The starting design is a 118-residue nanobody, modelled against a bacterial RelE/StbE replicon stabilization toxin. Every structure here is a prediction, and effects on binding are inferred from those models rather than measured.

Target sequence: MFDFQIAETKNFQKIKQSIDKNVYDKIVNIVYPQLRSNPYFGTNIKKLKGKFEGYYRYRVGNYRLFYLIEDEKVLIVVTDFRHRQNAYG

Starting nanobody: QVQLVESGGGLVRPGGSLRLSCAASGSSFIFLDLGWYRQAPGKQRELVARIMVLEITEYADSVKGRFTISRDNAKNAVYLQMNSLKPEDTAVYYCNAGHILDDRYEYWGQGTQVTVSS

The two are predicted to dock like this:
């Protein structure tokens, strides 16, 4: 099993400055290890369709973490973090 | 590397519409932020519209409400729908792409002419 590397876009780096500390700790300590192990499947993982075709999201409580997978580089690209009420709009 | 080819430019009367297309070839389109810039004779190149990952968009004030940028990740394409065209929209329009992780990688198309005239 390959361990994926995680990269955060500049957009995500900007967003994380406003993420609550407890939520960000969950992302780093719980979500990222799960994504490194298997970014394709999990209870909180969904592959998106429609205008977000090619993206994945991980459900973090009332929030959604959006990411892309570059399989050939074994790389997860974390792009955005949104509240569920406006995540797809 | 990434190659960008624009199409859809032409001559149109004021108030008319055009749709620009930019086809991308090469690797990893979904990892690109994409945009349209324009340059009129004697002026600096200026941003018209950008479309980033997850459909985050940005528009120049001069085109808001008239132009719409979109992307199709399945077709490796970005589009600019231009409505209510004005003579001041006359310019060469360039497709631009930048990598979402490393801004040292930037690509430009050759441009397509848009002329808005009576």

Residues are numbered sequentially along each chain, not by an antibody scheme. All three binding loops meet the target. In CDR1, Ile30 and Phe31 lie over the target's Leu68. In CDR2, Val53 rests on the target's Tyr55 and Thr79, and Leu54 settles among its Phe52, Tyr55, Phe66, Asp80 and Arg82. In CDR3, Ile100 and Leu101 cover the target's Thr9 and Val77, while Asp103 pairs with its Lys10.

Each variant is made from, and compared with, the best design so far, called the parent.

## Variant 1: I100V

I100V shortens a CDR3 side chain that touches the target's Thr9 and Val77. Should it be adopted, the target is predicted to be held more tightly. Val100 keeps Thr9 and lets go of Val77, so the contacts do not explain the gain. This variant becomes the parent.

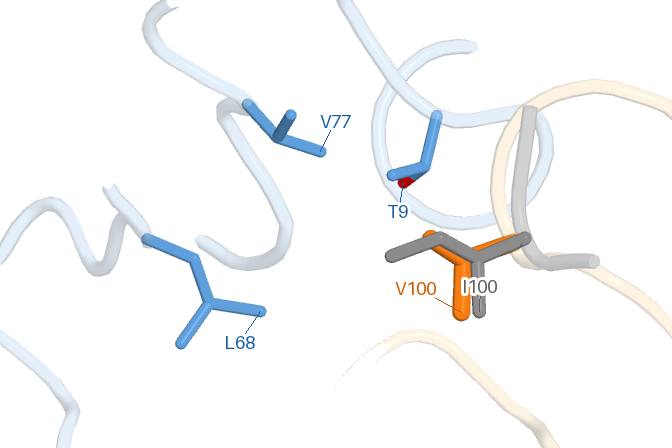
I100V beside target Thr9, Leu68 and Val77, with the old side chain gray, the new one orange and target residues blue. In every panel, a dashed line is a polar contact in that particular model; a bond that most other predictions lack is treated as absent in the text.

## Variant 2: I56A

I56A trims a CDR2 residue that only grazes the target's Asp80 and Arg82. Predicted affinity stays about level, and the parent is kept. Ala56 still brushes Arg82, and the isoleucine's extra bulk apparently contributes little.

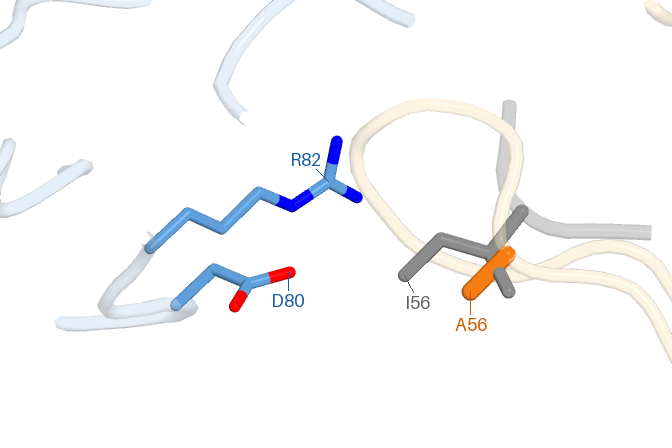
I56A beside target Asp80 and Arg82.

## Variant 3: I56R

I56R puts a long, positive side chain in place of the same lightly engaged isoleucine. Binding is expected to increase. Arg56 forms a salt bridge with the target's Asp80, which probably outweighs both the nearby positive charge of target Arg82 and the loss of binder Leu54's packing against that residue. The replacement is carried forward.

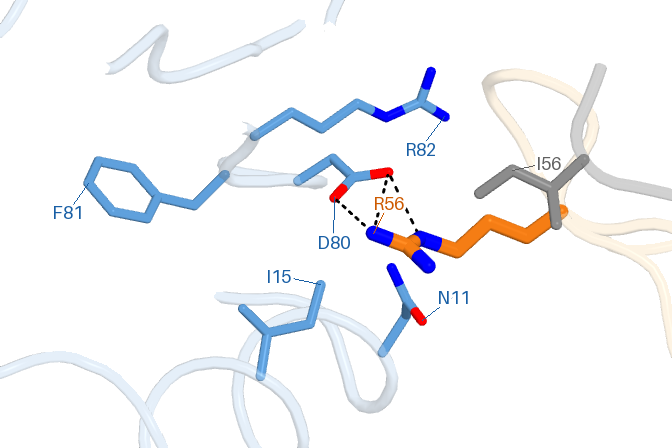
I56R among target Asn11, Ile15, Asp80 and Arg82.

## Variant 4: L54M and D103S

L54M changes the residue lodged against the target's Phe52, Tyr55, Phe66 and Asp80, while D103S removes the salt bridge to its Lys10. With both, the modelled hold is tighter. Met54 keeps the leucine's contacts and also reaches Arg82, whereas Ser103 merely skims Lys10. The salt bridge appears dispensable, but neither replacement can be credited alone. Both join the parent.

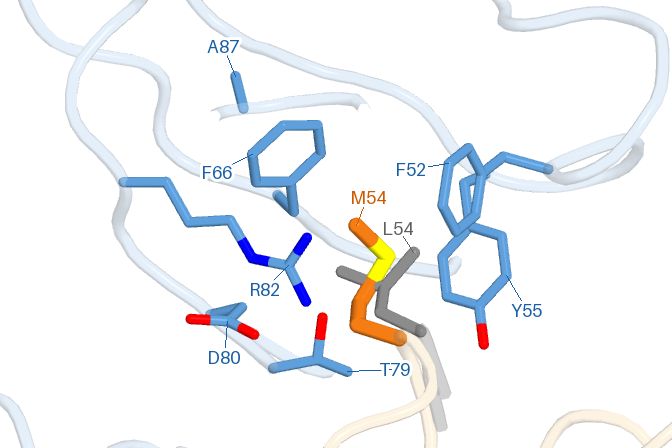
L54M among target Phe52, Tyr55, Phe66, Asp80 and Arg82.

## Variant 5: F31L and E55K

F31L removes a ring lying on the target's Leu68, Glu70 and Val77, and E55K reverses a charge paired with its Lys51. Computed affinity falls, so the parent stays. Leu31 misses Leu68, and Lys55 trades the salt bridge for packing and a hydrogen bond to the backbone of Lys51. Either loss could be responsible.

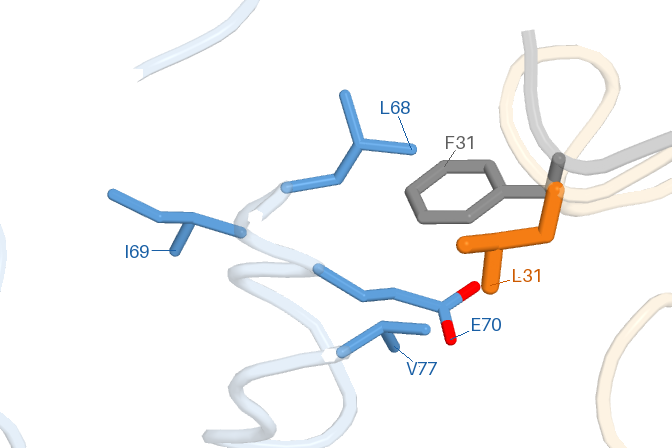
F31L beside target Leu68, Ile69, Glu70 and Val77.

## Variant 6: M54I

M54I introduces a branched side chain where methionine meets the target's Phe52, Tyr55, Phe66, Asp80 and Arg82. Binding is expected to decrease, and Met54 is retained. Ile54 keeps the aromatic contacts but loses Asp80. Branching right next to the backbone may suit this pocket poorly.

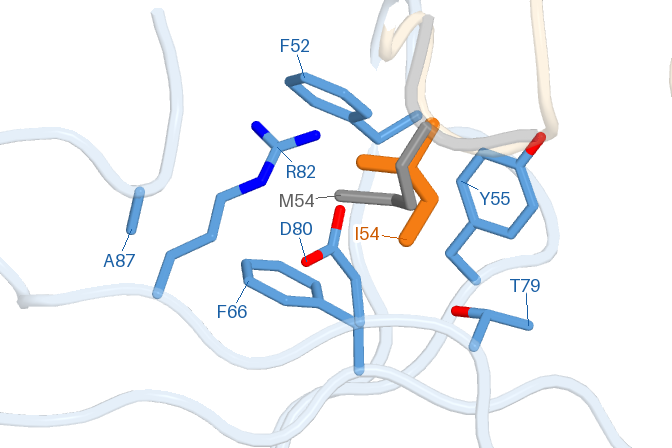
M54I among target Phe52, Tyr55, Phe66, Asp80 and Arg82.

## Variant 7: R56N and L101H

R56N replaces the arginine that meets the target's Asp80 and Ile15, and L101H the leucine covering its Ala7, Thr9 and Val77. Should they be adopted, the predicted hold weakens, so both are dropped. Asn56 hydrogen-bonds to target Asn11, Asp80 and Arg82. His101 bonds to target Glu70 but leaves Ala7 and Thr9. The new bonds seemingly fail to repay the lost salt bridge and nonpolar packing.

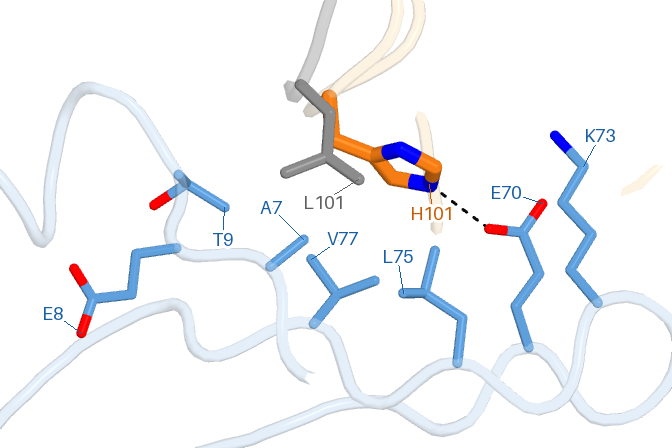
L101H near target Ala7, Thr9, Glu70 and Val77.

## Variant 8: L101K

L101K alone places a charge where leucine lies on the target's Ala7, Thr9 and Val77. Predicted affinity falls sharply, and the parent stands. Lys101 touches Ala7 and Leu75 but abandons Thr9 and Val77. This largely nonpolar strand surface probably prefers a compact hydrophobic partner.

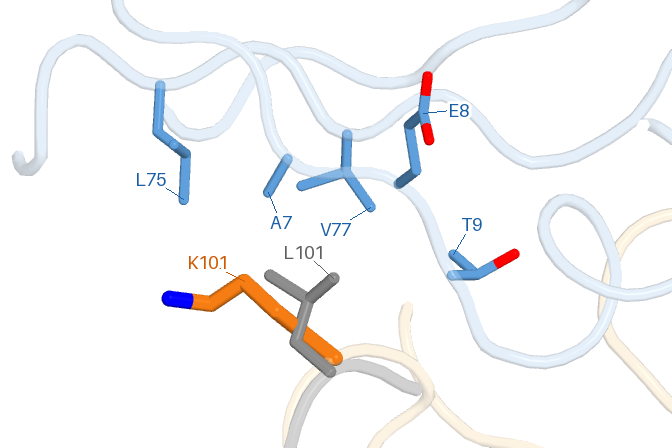
L101K near target Ala7, Thr9, Leu75 and Val77.

## Variant 9: M54Q and V100Y

M54Q makes the residue in the target's aromatic pocket polar, and V100Y enlarges the one on its Thr9. Binding is expected to decrease greatly, and neither is kept. The complex cannot be placed reliably, so there are no new contacts to read. Burying an amide or crowding CDR3 could each be to blame.

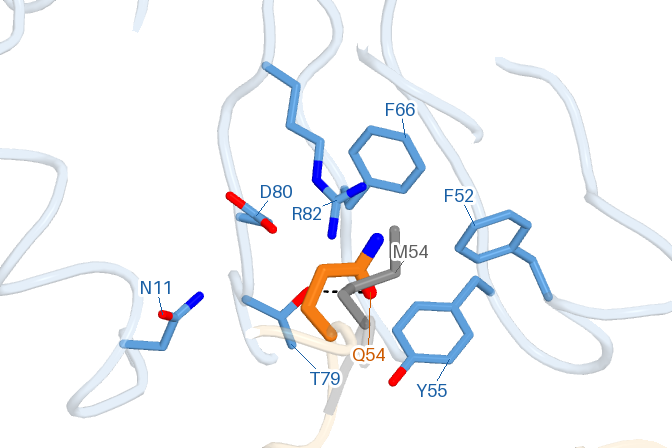
M54Q at the site of target Phe52, Tyr55, Phe66 and Asp80.

## Variant 10: M54D

M54D puts a short acid in place of the methionine that meets the target's aromatic rings, Asp80 and Arg82. The target is predicted to be held far more weakly, and the parent remains. Again no trustworthy arrangement emerges. A carboxylate is likely costly to bury among those rings, especially near Asp80.

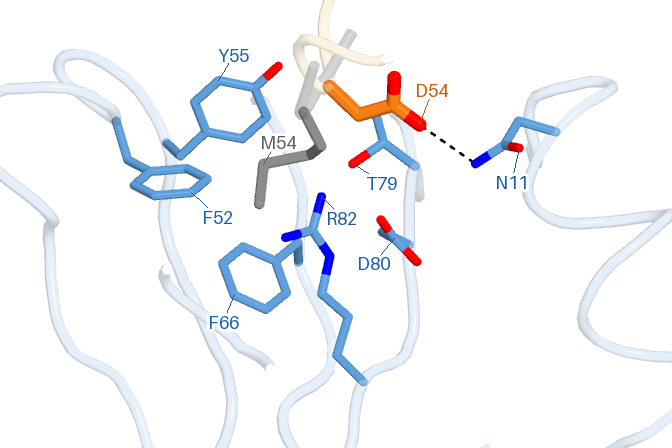
M54D at the site of target Phe52, Tyr55, Phe66, Asp80 and Arg82.

## Variant 11: R56P

R56P exchanges the arginine on the target's Asp80 and Ile15 for proline. Computed affinity drops steeply, so Arg56 stays. The model leaves the docking uncertain. Since alanine was tolerated here earlier, proline probably does more than remove a charge, perhaps distorting the CDR2 backbone.

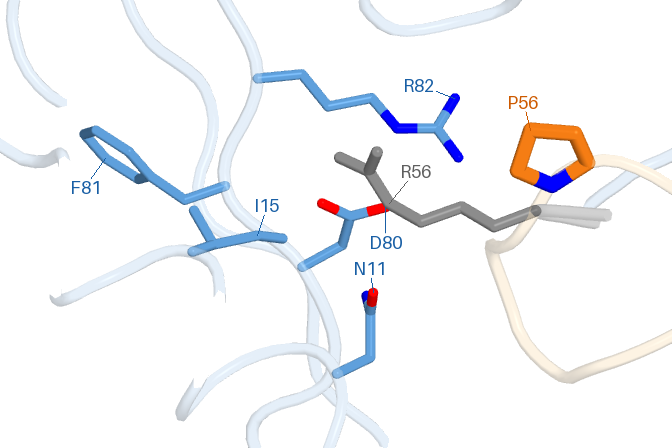
R56P at the site of target Asn11, Ile15, Asp80 and Arg82.

## Variant 12: I30R and V53G

I30R changes a residue touching the target's Gly54, Tyr55 and Leu68, while V53G removes the side chain resting on its Thr79. Binding is expected to increase greatly, and the pair is carried forward. Arg30 still lies on Gly54 and Leu68, and Gly53 makes only glancing contacts.

Their neighbours rearrange. The backbone of binder Met54 now bonds to target Asp80 instead of Arg82, binder Glu55 moves from Lys51 to Arg82, and binder Phe31 gains Ile69. Glycine may let CDR2 settle differently, although the two replacements are not separated.

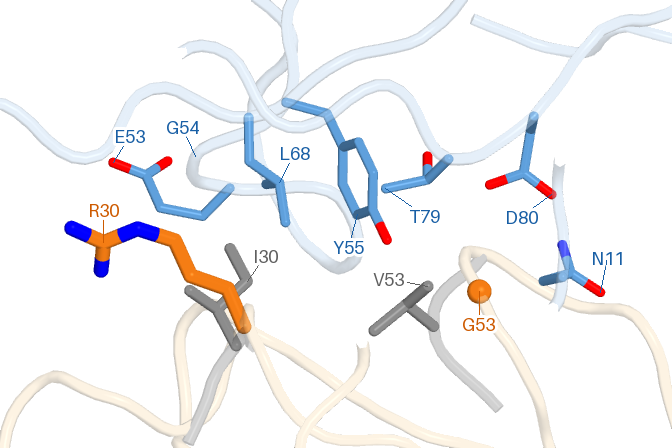
I30R and V53G near target Gly54, Tyr55, Leu68, Thr79 and Asp80.

## Variant 13: F31Y and G53N

F31Y adds a hydroxyl to the ring on the target's Leu68, Ile69, Glu70 and Val77. G53N adds a side chain where glycine skims its Asn11, Tyr55 and Asp80. With both, the modelled hold is weaker, and the parent is kept. Tyr31 loses Ile69 and Glu70. Asn53 bonds to Tyr55 and touches Thr79, but binder Met54 and Glu55 return to their earlier partners. Either change may account for the decline.

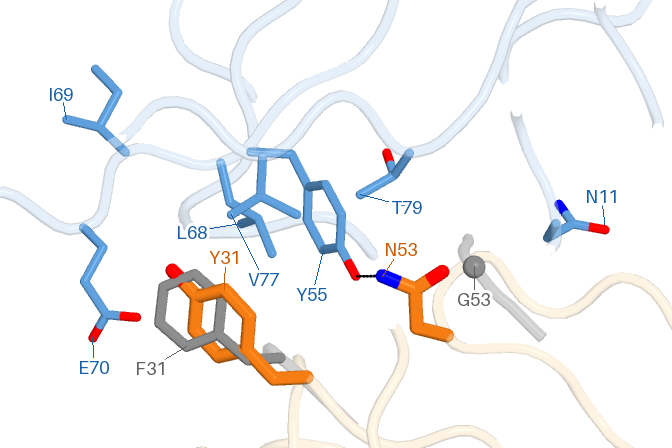
F31Y and G53N near target Tyr55, Leu68, Ile69, Glu70, Val77 and Thr79.

## Variant 14: M54K

M54K puts a positive charge on the residue meeting the target's Phe52, Tyr55, Phe66 and Asp80. Predicted affinity falls a long way, so Met54 remains. Lys54 still lies against the rings but forms no salt bridge with Asp80. Its charge is probably partly buried without compensation.

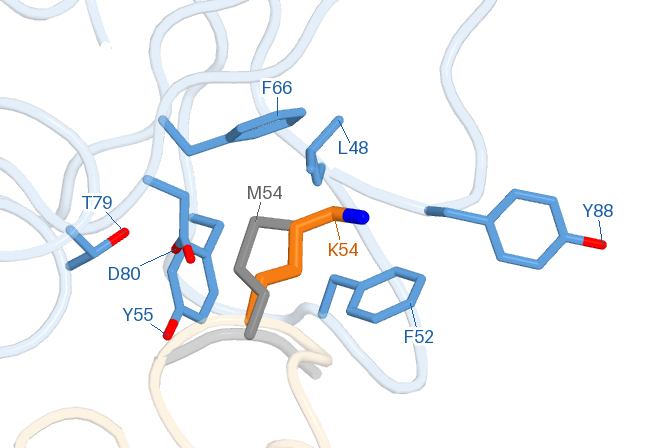
M54K among target Phe52, Tyr55, Phe66 and Asp80.

## Variant 15: F29I and R56I

F29I alters a CDR1 residue with no consistent target contact. R56I removes an arginine that, in this parent, hydrogen-bonds to the target's Asn11 and lies near its Lys14. Binding is expected to decrease markedly, and both are discarded. Ile29 also stays off the target, Ile56 touches it only faintly, and binder framework residues Asp72 and Asn73 lose their contacts with target Lys51. The lost arginine may matter, but Phe29 could also be supporting the loop's shape.

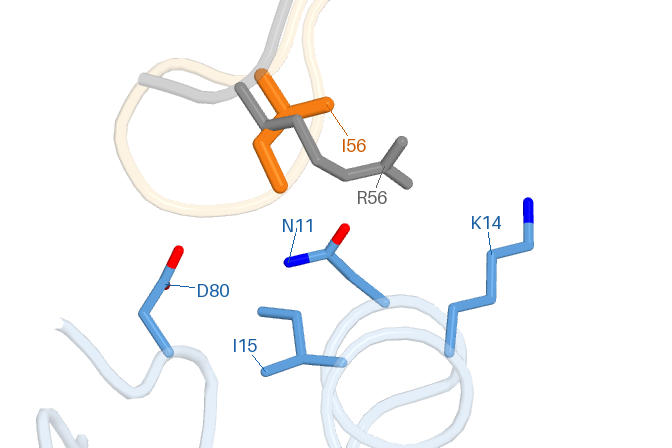
R56I near target Asn11, Lys14, Ile15 and Asp80.

## Variant 16: S103A

S103A removes the hydroxyl from a serine that just reaches the target's Lys10. The target is predicted to be held about equally tightly, and the parent stays. Ala103 is similarly peripheral. The backbones of binder His99 and Val100 lose their hydrogen bonds to Lys10, apparently at little cost.

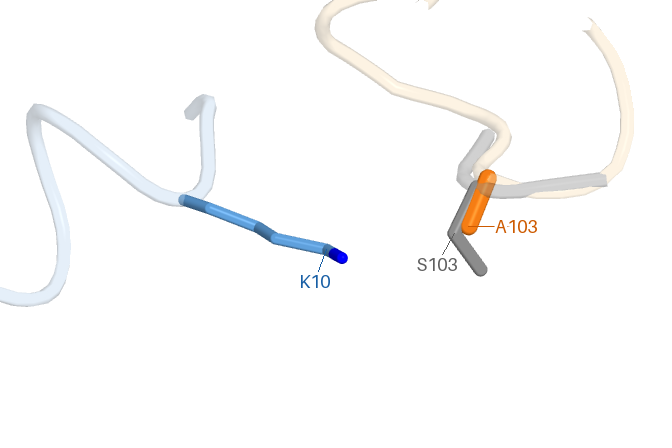
S103A beside target Lys10.

## Variant 17: G53I

G53I adds bulk where glycine lies lightly against the target's Asn11, Tyr55 and Asp80. Computed affinity falls sharply, so glycine is retained. Ile53 meets Thr79 and binder Arg56 regains its salt bridge to Asp80, but binder Met54 loses its backbone bond to Asp80, and CDR1 gives up contacts with target Leu68 and Ile69. A side chain here seems to push the loops back toward their earlier arrangement.

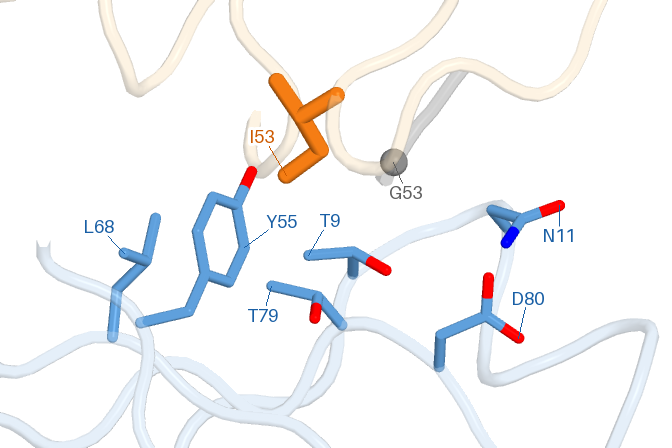
G53I near target Asn11, Tyr55, Thr79 and Asp80.

## Variant 18: M54L

M54L restores leucine where methionine meets the target's Phe52, Tyr55, Phe66 and Asp80. Binding is expected to stay about level, leaving the parent unchanged. Leu54 keeps these contacts and adds Arg82. The pocket seems to accept either side chain, which hints that the gain in variant 4 owed something to D103S, though the background has since changed.

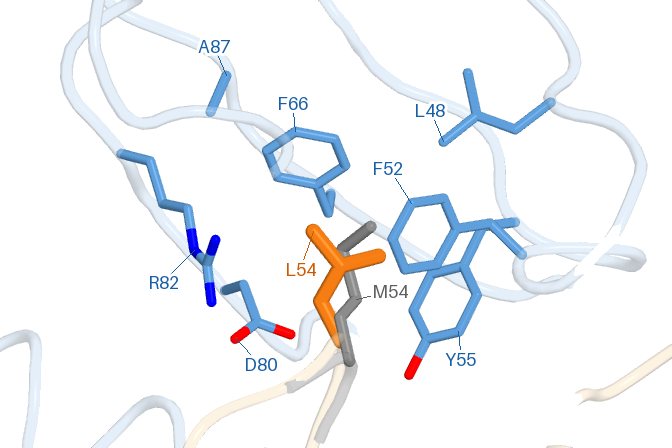
M54L among target Phe52, Tyr55, Phe66, Asp80 and Arg82.

## What the target wants

The best design is variant 12, carrying I30R, V53G, L54M, I56R, I100V and D103S. Its interface is modelled with confidence, and it is predicted to bind far better than the start.

Final nanobody: QVQLVESGGGLVRPGGSLRLSCAASGSSFRFLDLGWYRQAPGKQRELVARIMGMERTEYADSVKGRFTISRDNAKNAVYLQMNSLKPEDTAVYYCNAGHVLDSRYEYWGQGTQVTVSS

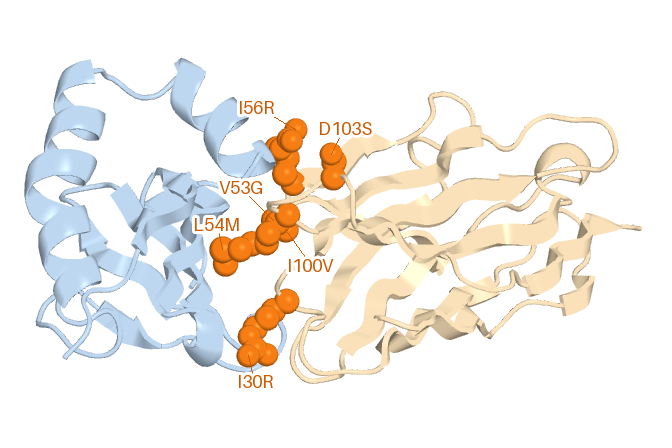
The final complex, with the target pale blue, the binder pale orange and side chains that differ from the start as orange spheres.

The predictions favor hydrophobic anchors on the target's nonpolar patches. Binder position 54 wants methionine or leucine against target Phe52, Tyr55 and Phe66. Position 101 suits leucine over target Ala7, Thr9 and Val77, with the smaller valine preferred to isoleucine at 100. Phenylalanine at 31 covers target Leu68 and Val77, though its alternatives were tried only in pairs.

Around these anchors, the models favor glycine at 53, which arrived together with arginine at 30, and arginine at 56 near target Asn11 and Asp80. Glu55 supplies a salt bridge to target Arg82, while serine or alanine serves at 103. The predictions argue against charge at 54, isoleucine there, lysine at 101, bulk at 53 and proline at 56.